Student: The target is arsenate reductase from Planctomycetota: MAANVDWYYHRKGCNTCTRMQALLEERGIVPKETESANKVRYDVDQALELVRGMNRLVAAKGKSVVDLNLKSGDVDQETLTKHLIGPSGKLRAPAIRKGKTLLIGFHETAFDEFLS

The starting binder is: GEGEEDENDPEVSEEDFKEAFRKAYRKAKANPFKAKMMKELKEWNDSDMQSFLVDYGGMPPSALRSLKRAGLSSSRMRAIAAELYAELEAQ

Structure prediction before any mutation:
């Protein structure tokens, strides 16, 4: 049975994405779909649409990870964009959708736990 | 794997990185959201840095590969960017 990763959004040439790829391979995870951030970009509105149906957002920046419950609707749009959008004004990479959970960025320990 | 995609990448230097970062900074500071993102510079991953340099700094899409090939480590790039950011903010 294939692993439960529905979508993997990546940027070639970045060490962070190389590490995410290595983690997926180590776990035997083959995403159902992949997209290249060098070819497909998501602006703020598009990124917010990606999260609209999600129950959970797990986002990494530096050593920090936030884990946001989206089911209650208590997370405002400013907080969502803060974690979804990078300095170019587009969706950050790497990104993974697993069921109703969206993972943004990369954190070895935290993301390994979510993908096991 | 083999780096076939980068065989035609333009050569870049540390000074090209600095110029690209300054250019990107000036573009980004005019937008309150993007200015806010630059305050988190120390939290950026390689993809965040590459997207900034490409989209606002005018570097080629392969910028990170080219900079690493020129000997500029991720930590060195981050240190330079932090110094430039502090310098530009002080103006």
């Amino acid at each position: 049975m294939a692993a439960n990763v529905d979508w993997y959004y990546h940027r070639k040439g970045c060490n962070t994405c190389t590490r995410m790829q290595a983690l997926l391979e180590e776990r035997g995870i083959v995403p159902k779909e992949t997209e290249s951030a060098n070819k497909v970009r998501y602006d703020v509105d598009q990124a917010l649409e990606l999260v609209r149906g999600m129950n959970r957002l797990v986002a990494a920046k530096g050593k920090s990870v936030v884990d946001l419950n989206l089911k209650s609707g208590d997370v405002d749009q400013e907080t969502l964009t803060k974690h979804l959008i990078g300095p170019s004004g587009k969706l950050r990479a790497p990104a993974i959708r697993k069921g109703k959970t969206l993972l943004i960025g990369f954190h070895e320990t935290a993301f390994d736990e979510f993908l096991s | 794997g083999e780096g076939e995609e980068d065989e035609n990448d333009p050569e870049v230097s540390e000074e090209d990185f600095k110029e690209a970062f300054r250019k990107a900074y000036r573009k980004a500071k005019a937008n309150p959201f993007k200015a806010k993102m630059m305050k988190e510079l120390k939290e950026w991953n390689d993809s965040d840095m590459q997207s900034f340099l490409v989209d606002y700094g005018g570097m080629p899409p392969s910028a990170l590969r080219s900079l690493k090939r020129a000997g500029l480590s991720s930590s060195r790039m981050r240190a330079i960017a932090a110094e430039l950011y502090a310098e530009l903010e002080a103006q």

Tutor: Nothing here is measured in a lab; the structures and each mutation's effect are all predicted by computer.

Student: The first trial is Asp46Met. This binder aspartate, in helix 3, lies against target Cys14 and hydrogen-bonds to Asn15, backbone included. What happens?

Tutor: Predicted affinity decreases, and no reliable binding pose emerges. Methionine probably cannot replace the carboxylate's hydrogen bonds.

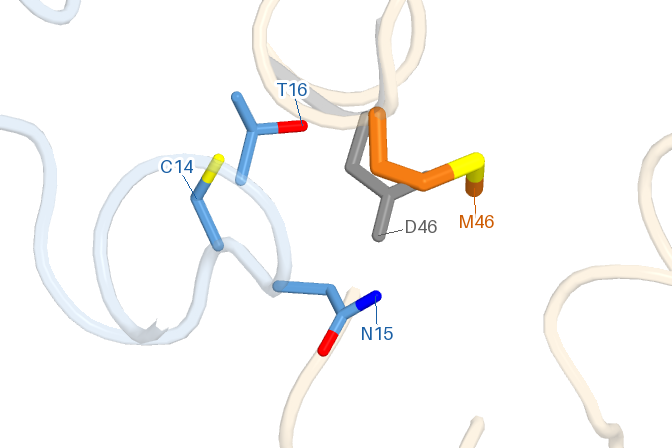
Asp46Met beside target Cys14, Asn15 and Thr16, with the old side chain gray, the new one orange and target residues blue. In every panel, a dashed line is a polar contact in that particular model; the description keeps to bonds found in a majority of the models.

Student: What about Glu40Lys? Glu40, in binder helix 2, forms a salt bridge with target Lys61.

Tutor: The calculation disfavors it and leaves the pose uncertain. Reversing the charge presumably turns attraction into repulsion.

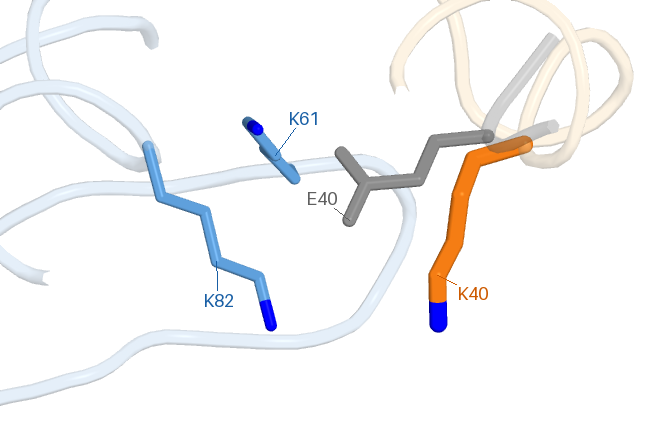
Glu40Lys, overlaid on the earlier pose, near target Lys61 and Lys82.

Student: Asp46Asn puts an amide at the binder site touching target Cys14 and Asn15. How does it fare?

Tutor: By the model, it is less likely to bind, and its placement is unclear. Asparagine has nearly the same shape, so the negative charge, or having two oxygens to accept hydrogen bonds, seems to matter.

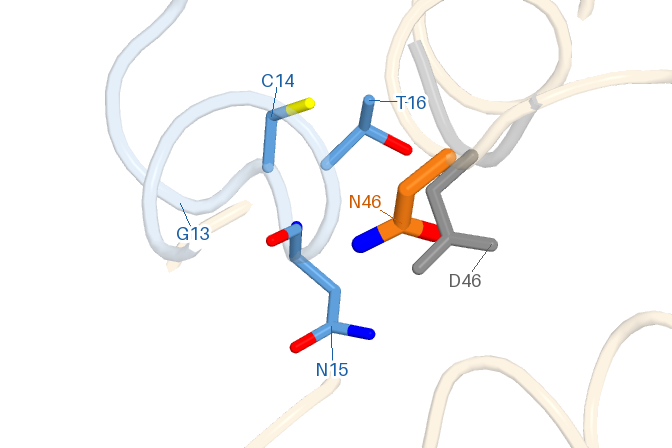
Asp46Asn with target Gly13, Cys14, Asn15 and Thr16.

Student: And Glu43Lys? Binder Glu43 rests on target Lys61 and Gly62, with a backbone-to-backbone hydrogen bond to the glycine.

Tutor: Predicted affinity falls, with no dependable pose. Lysine could make the same backbone bond, so the likelier trouble is positive charge beside target Lys61.

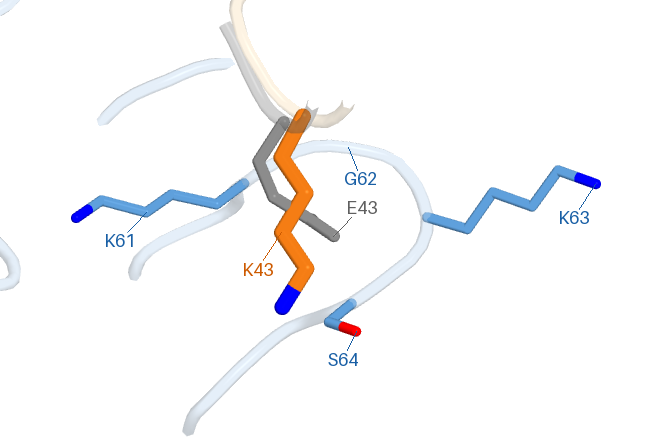
Glu43Lys, overlaid on the earlier pose, near target Lys61, Gly62 and Lys63.

Student: Next are Met37Lys and Arg65Lys together. Binder Met37 sits on target Gly86 and Pro87, while binder Arg65 only grazes target Lys12 and Gly13.

Tutor: The pair is disfavored, and the model cannot place the binder with confidence. I suspect the charge introduced at a nonpolar contact, but neither mutation is tested alone.

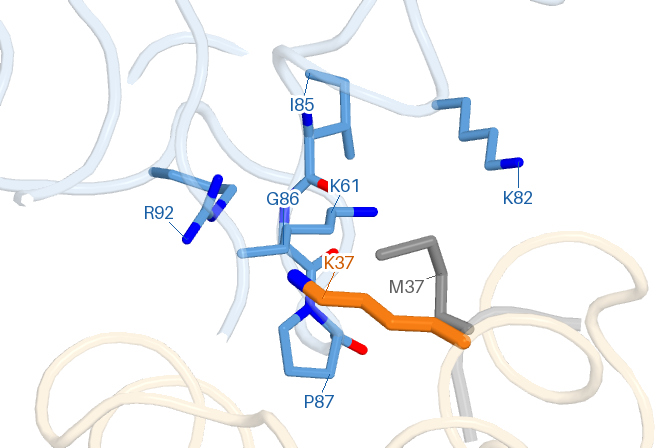
Met37Lys, overlaid on the earlier pose, near target Ile85, Gly86 and Pro87.

Student: What does Glu43Asp do to the binder's contact with target Lys61 and Gly62?

Tutor: Predicted affinity is essentially unchanged. Aspartate keeps the packing and the backbone bond, suggesting that charge matters more than length here. The starting sequence remains the working design.

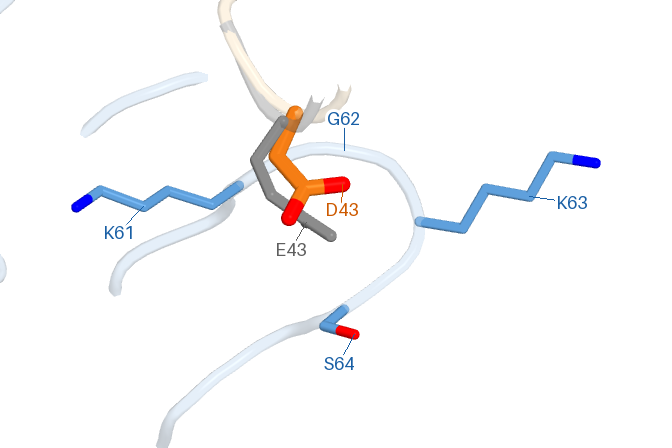
Glu43Asp beside target Lys61, Gly62 and Lys63.

Student: Now take Met37Asp with Asn45Phe. Met37 covers target Gly86 and Pro87; Asn45, in a binder loop, touches target Thr16 and hydrogen-bonds to the backbone of Ala93.

Tutor: This variant is less likely to bind, by the model, and has no trustworthy pose. Either mutation could be responsible: aspartate puts charge on a nonpolar patch, and phenylalanine replaces a hydrogen-bonding amide with a bulky ring.

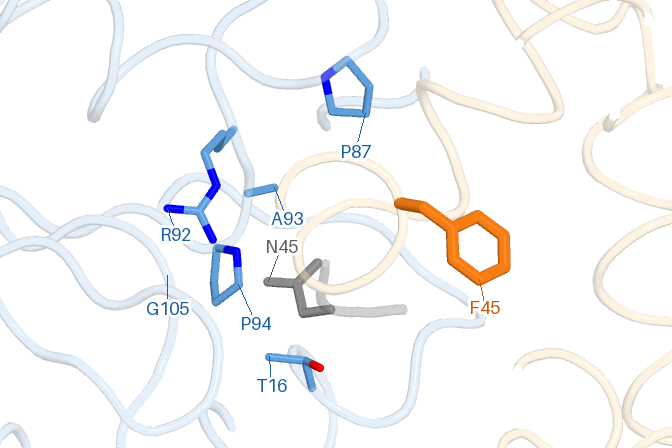
Asn45Phe, overlaid on the earlier pose, near target Thr16, Arg92 and Ala93.

Student: How about Lys34Leu with Ser51Asp? Binder Lys34 brushes the target loop from Pro87 to Gly89, and binder Ser51 lightly touches target Arg11, Pro87 and Ser88.

Tutor: Predicted affinity increases, and both enter the working design. Asp51 forms a salt bridge with target Arg11, Leu34 stays marginal, and binder Tyr56 gains a hydrogen bond to the backbone of target Ser88. The salt bridge is a plausible cause, though the mutations are not separated.

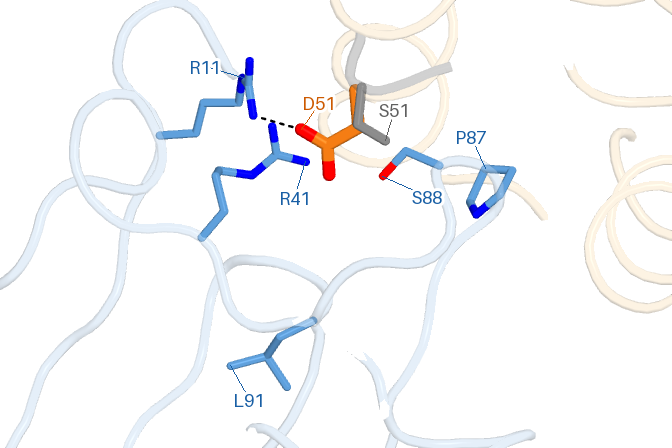
Ser51Asp with target Arg11, Arg41 and Ser88.

Student: Then comes Asp48Phe. Binder Asp48 lies against target Pro87 and makes a salt bridge with Arg92.

Tutor: The calculation strongly disfavors it and finds no convincing pose. A ring might suit proline, but it cannot pair with arginine and may be too large here.

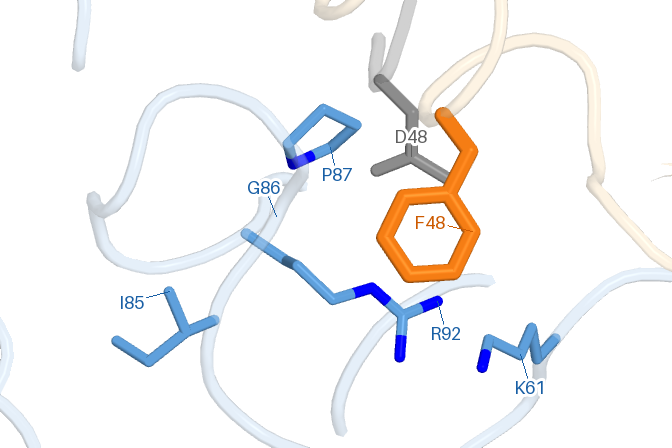
Asp48Phe near target Gly86, Pro87 and Arg92.

Student: What of Lys68Ala, in binder helix 4, where the lysine now leans on target Asn15?

Tutor: The prediction hardly moves, so the working design keeps lysine. Alanine makes no lasting contact, while binder Glu2 picks up a salt bridge with target Lys12. The lysine's contact looks dispensable.

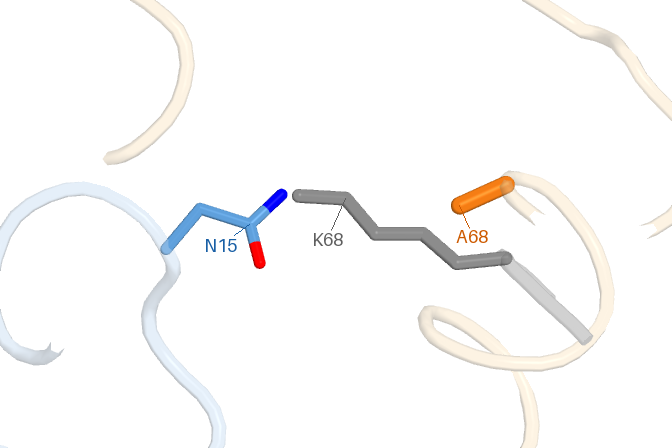
Lys68Ala near target Asn15.

Student: And Tyr56Asp? The binder's tyrosine packs against target Ser88 and hydrogen-bonds to its backbone.

Tutor: By the model, this is more likely to bind, and it joins the working design. Asp56 still touches Ser88 but loses the hydrogen bond. Elsewhere, binder Asp46 gains packing on target Asn15, and binder Gln50 bonds to the backbone of target Gly13. The local contacts do not explain the gain; extra negative charge may suit this basic surface.

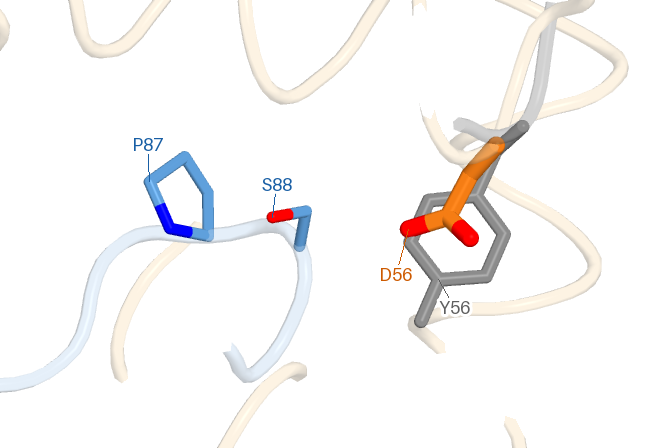
Tyr56Asp beside target Pro87 and Ser88.

Student: Consider Trp44Met with Asp48Tyr. Both binder residues contact target Pro87, and Asp48 also pairs with target Arg92.

Tutor: Predicted affinity drops sharply, and the pose is unresolved. As with phenylalanine, a ring at 48 removes the charge that pairs with Arg92. That could suffice, so the cost of losing tryptophan is unknown.

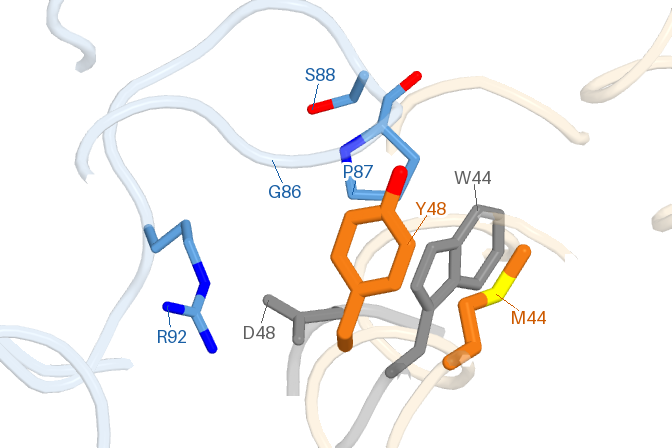
Asp48Tyr and Trp44Met, overlaid on the earlier pose, near target Pro87 and Arg92.

Student: What about Phe52Tyr with Asp55Asn? Binder Phe52 rests on target Pro87. Binder Asp55 has a salt bridge to target Arg41, and touches and hydrogen-bonds to Ser88.

Tutor: The calculation shows no real preference, and neither is kept. Tyr52 still covers Pro87, while Asn55 merely packs against Arg41. Other bonds shift, with binder Asp51 gaining one to target Ser88, which may offset the losses.

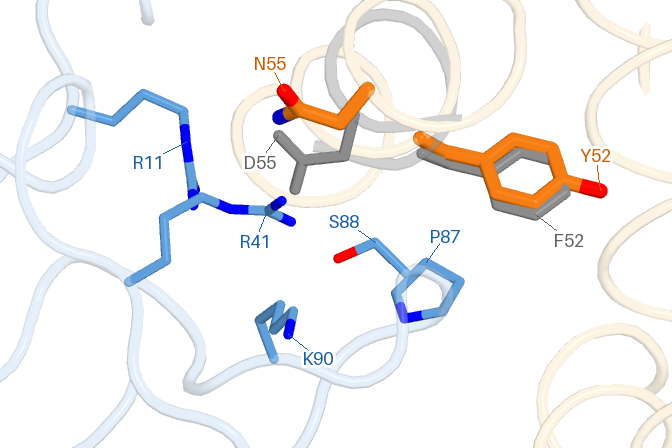
Asp55Asn and Phe52Tyr with target Arg41, Pro87 and Ser88.

Student: Next is Pro61Asp, in binder helix 4. The proline has no consistent contact with the target.

Tutor: Predicted affinity rises substantially, and the working design takes it up. Asp61 makes a salt bridge with target Arg11 and a hydrogen bond to Asn38, and binder Ser47 now packs against that arginine. An unused position apparently puts a carboxylate within reach of a positive partner.

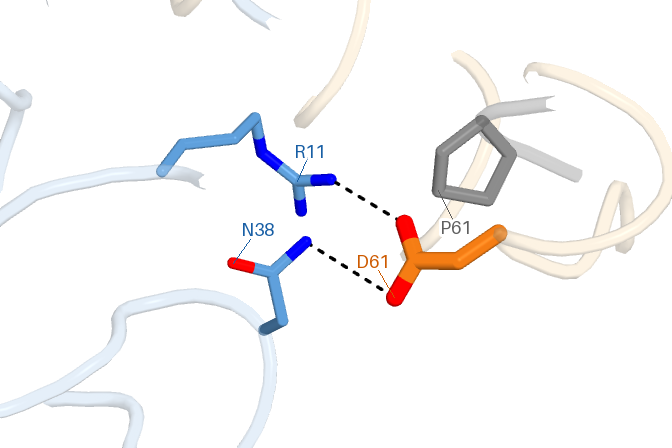
Pro61Asp with target Arg11 and Asn38.

Student: How do Met37Ile, Asp51His and Lys68Thr fare together? At this point binder Met37 touches target Pro87, Asp51 has salt bridges to target Arg11 and Arg41, and Lys68 bonds to the backbone of target Gly13.

Tutor: The calculation favors them, and all are carried forward. Ile37 spreads across target Ile85, Gly86 and Pro87. His51 gives up the salt bridges but packs on both arginines and hydrogen-bonds to Arg11, as binder Gln50 now does too. Thr68 makes no stable contact. Broader nonpolar packing may help, and Asp61 may make the charge at 51 expendable, but no single mutation can be credited.

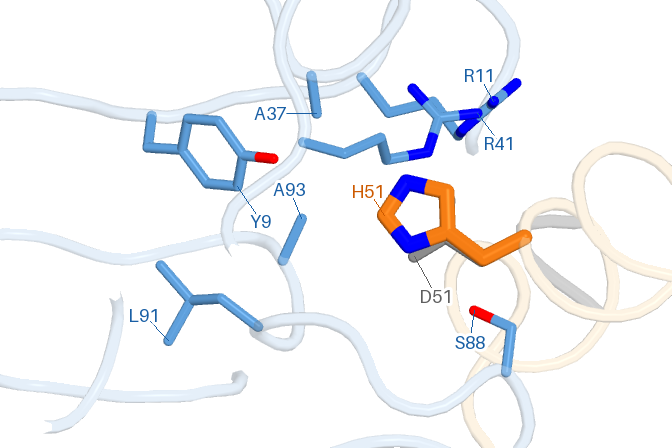
Asp51His with target Arg11, Arg41 and Ser88.

Student: And Ser47Lys? This binder serine, in helix 3, sits against target Ala93.

Tutor: The model rates it far less likely to bind. The binder adopts a different pose, with Lys47 making no sustained contact. A long, positive side chain probably fits poorly in a tight spot near target Arg11.

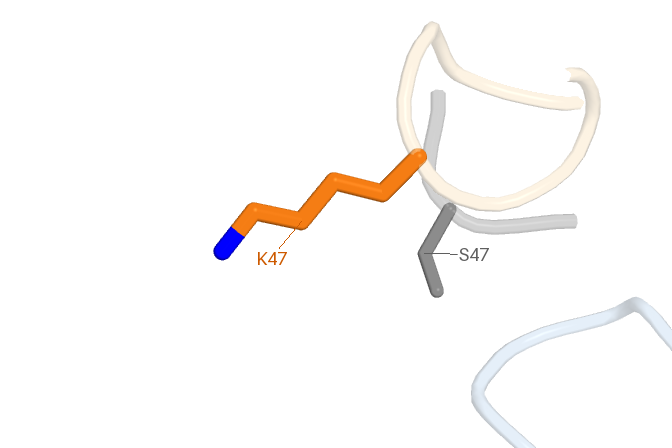
Ser47Lys, with the old binder overlaid on the new pose and no target residue close enough to draw.

Student: Which design comes out best overall?

Tutor: The one carrying Lys34Leu, Met37Ile, Ser51His, Tyr56Asp, Pro61Asp and Lys68Thr. Its modelled interface is confident, and its predicted affinity is far above that of the starting design: GEGEEDENDPEVSEEDFKEAFRKAYRKAKANPFLAKIMKELKEWNDSDMQHFLVDDGGMPDSALRSLTRAGLSSSRMRAIAAELYAELEAQ

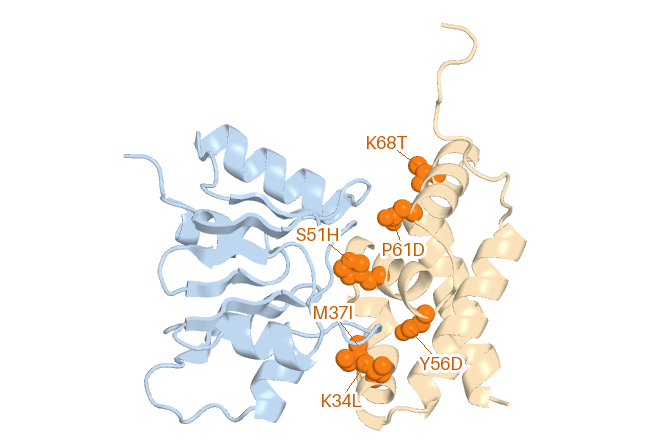
The final complex, with the target pale blue, the binder pale orange and side chains that differ from the start as orange spheres.

Student: So what does this target want from a binder?

Tutor: The predictions favor acidic side chains facing its basic ones: binder Glu40 with target Lys61, Asp48 with target Arg92, and Asp61 with target Arg11. They also favor aspartate at binder 46, against target Cys14 and Asn15, and at 56, while either acid serves at 43.

Binder Phe33, Ile37, Trp44 and Phe52 supply nonpolar cover for the target stretch from Thr81 to Pro87, though their separate contributions are untested. Binder Asn45, Gln50, His51 and Asp55 add hydrogen bonds, and position 68 seems to need no contact.

The calculations argue against lysine at binder 40, 43 or 47, aromatic rings at 48, and even a neutral look-alike at 46. Charge at 37 and bulk at 45 are also suspect, although they appear only alongside other mutations.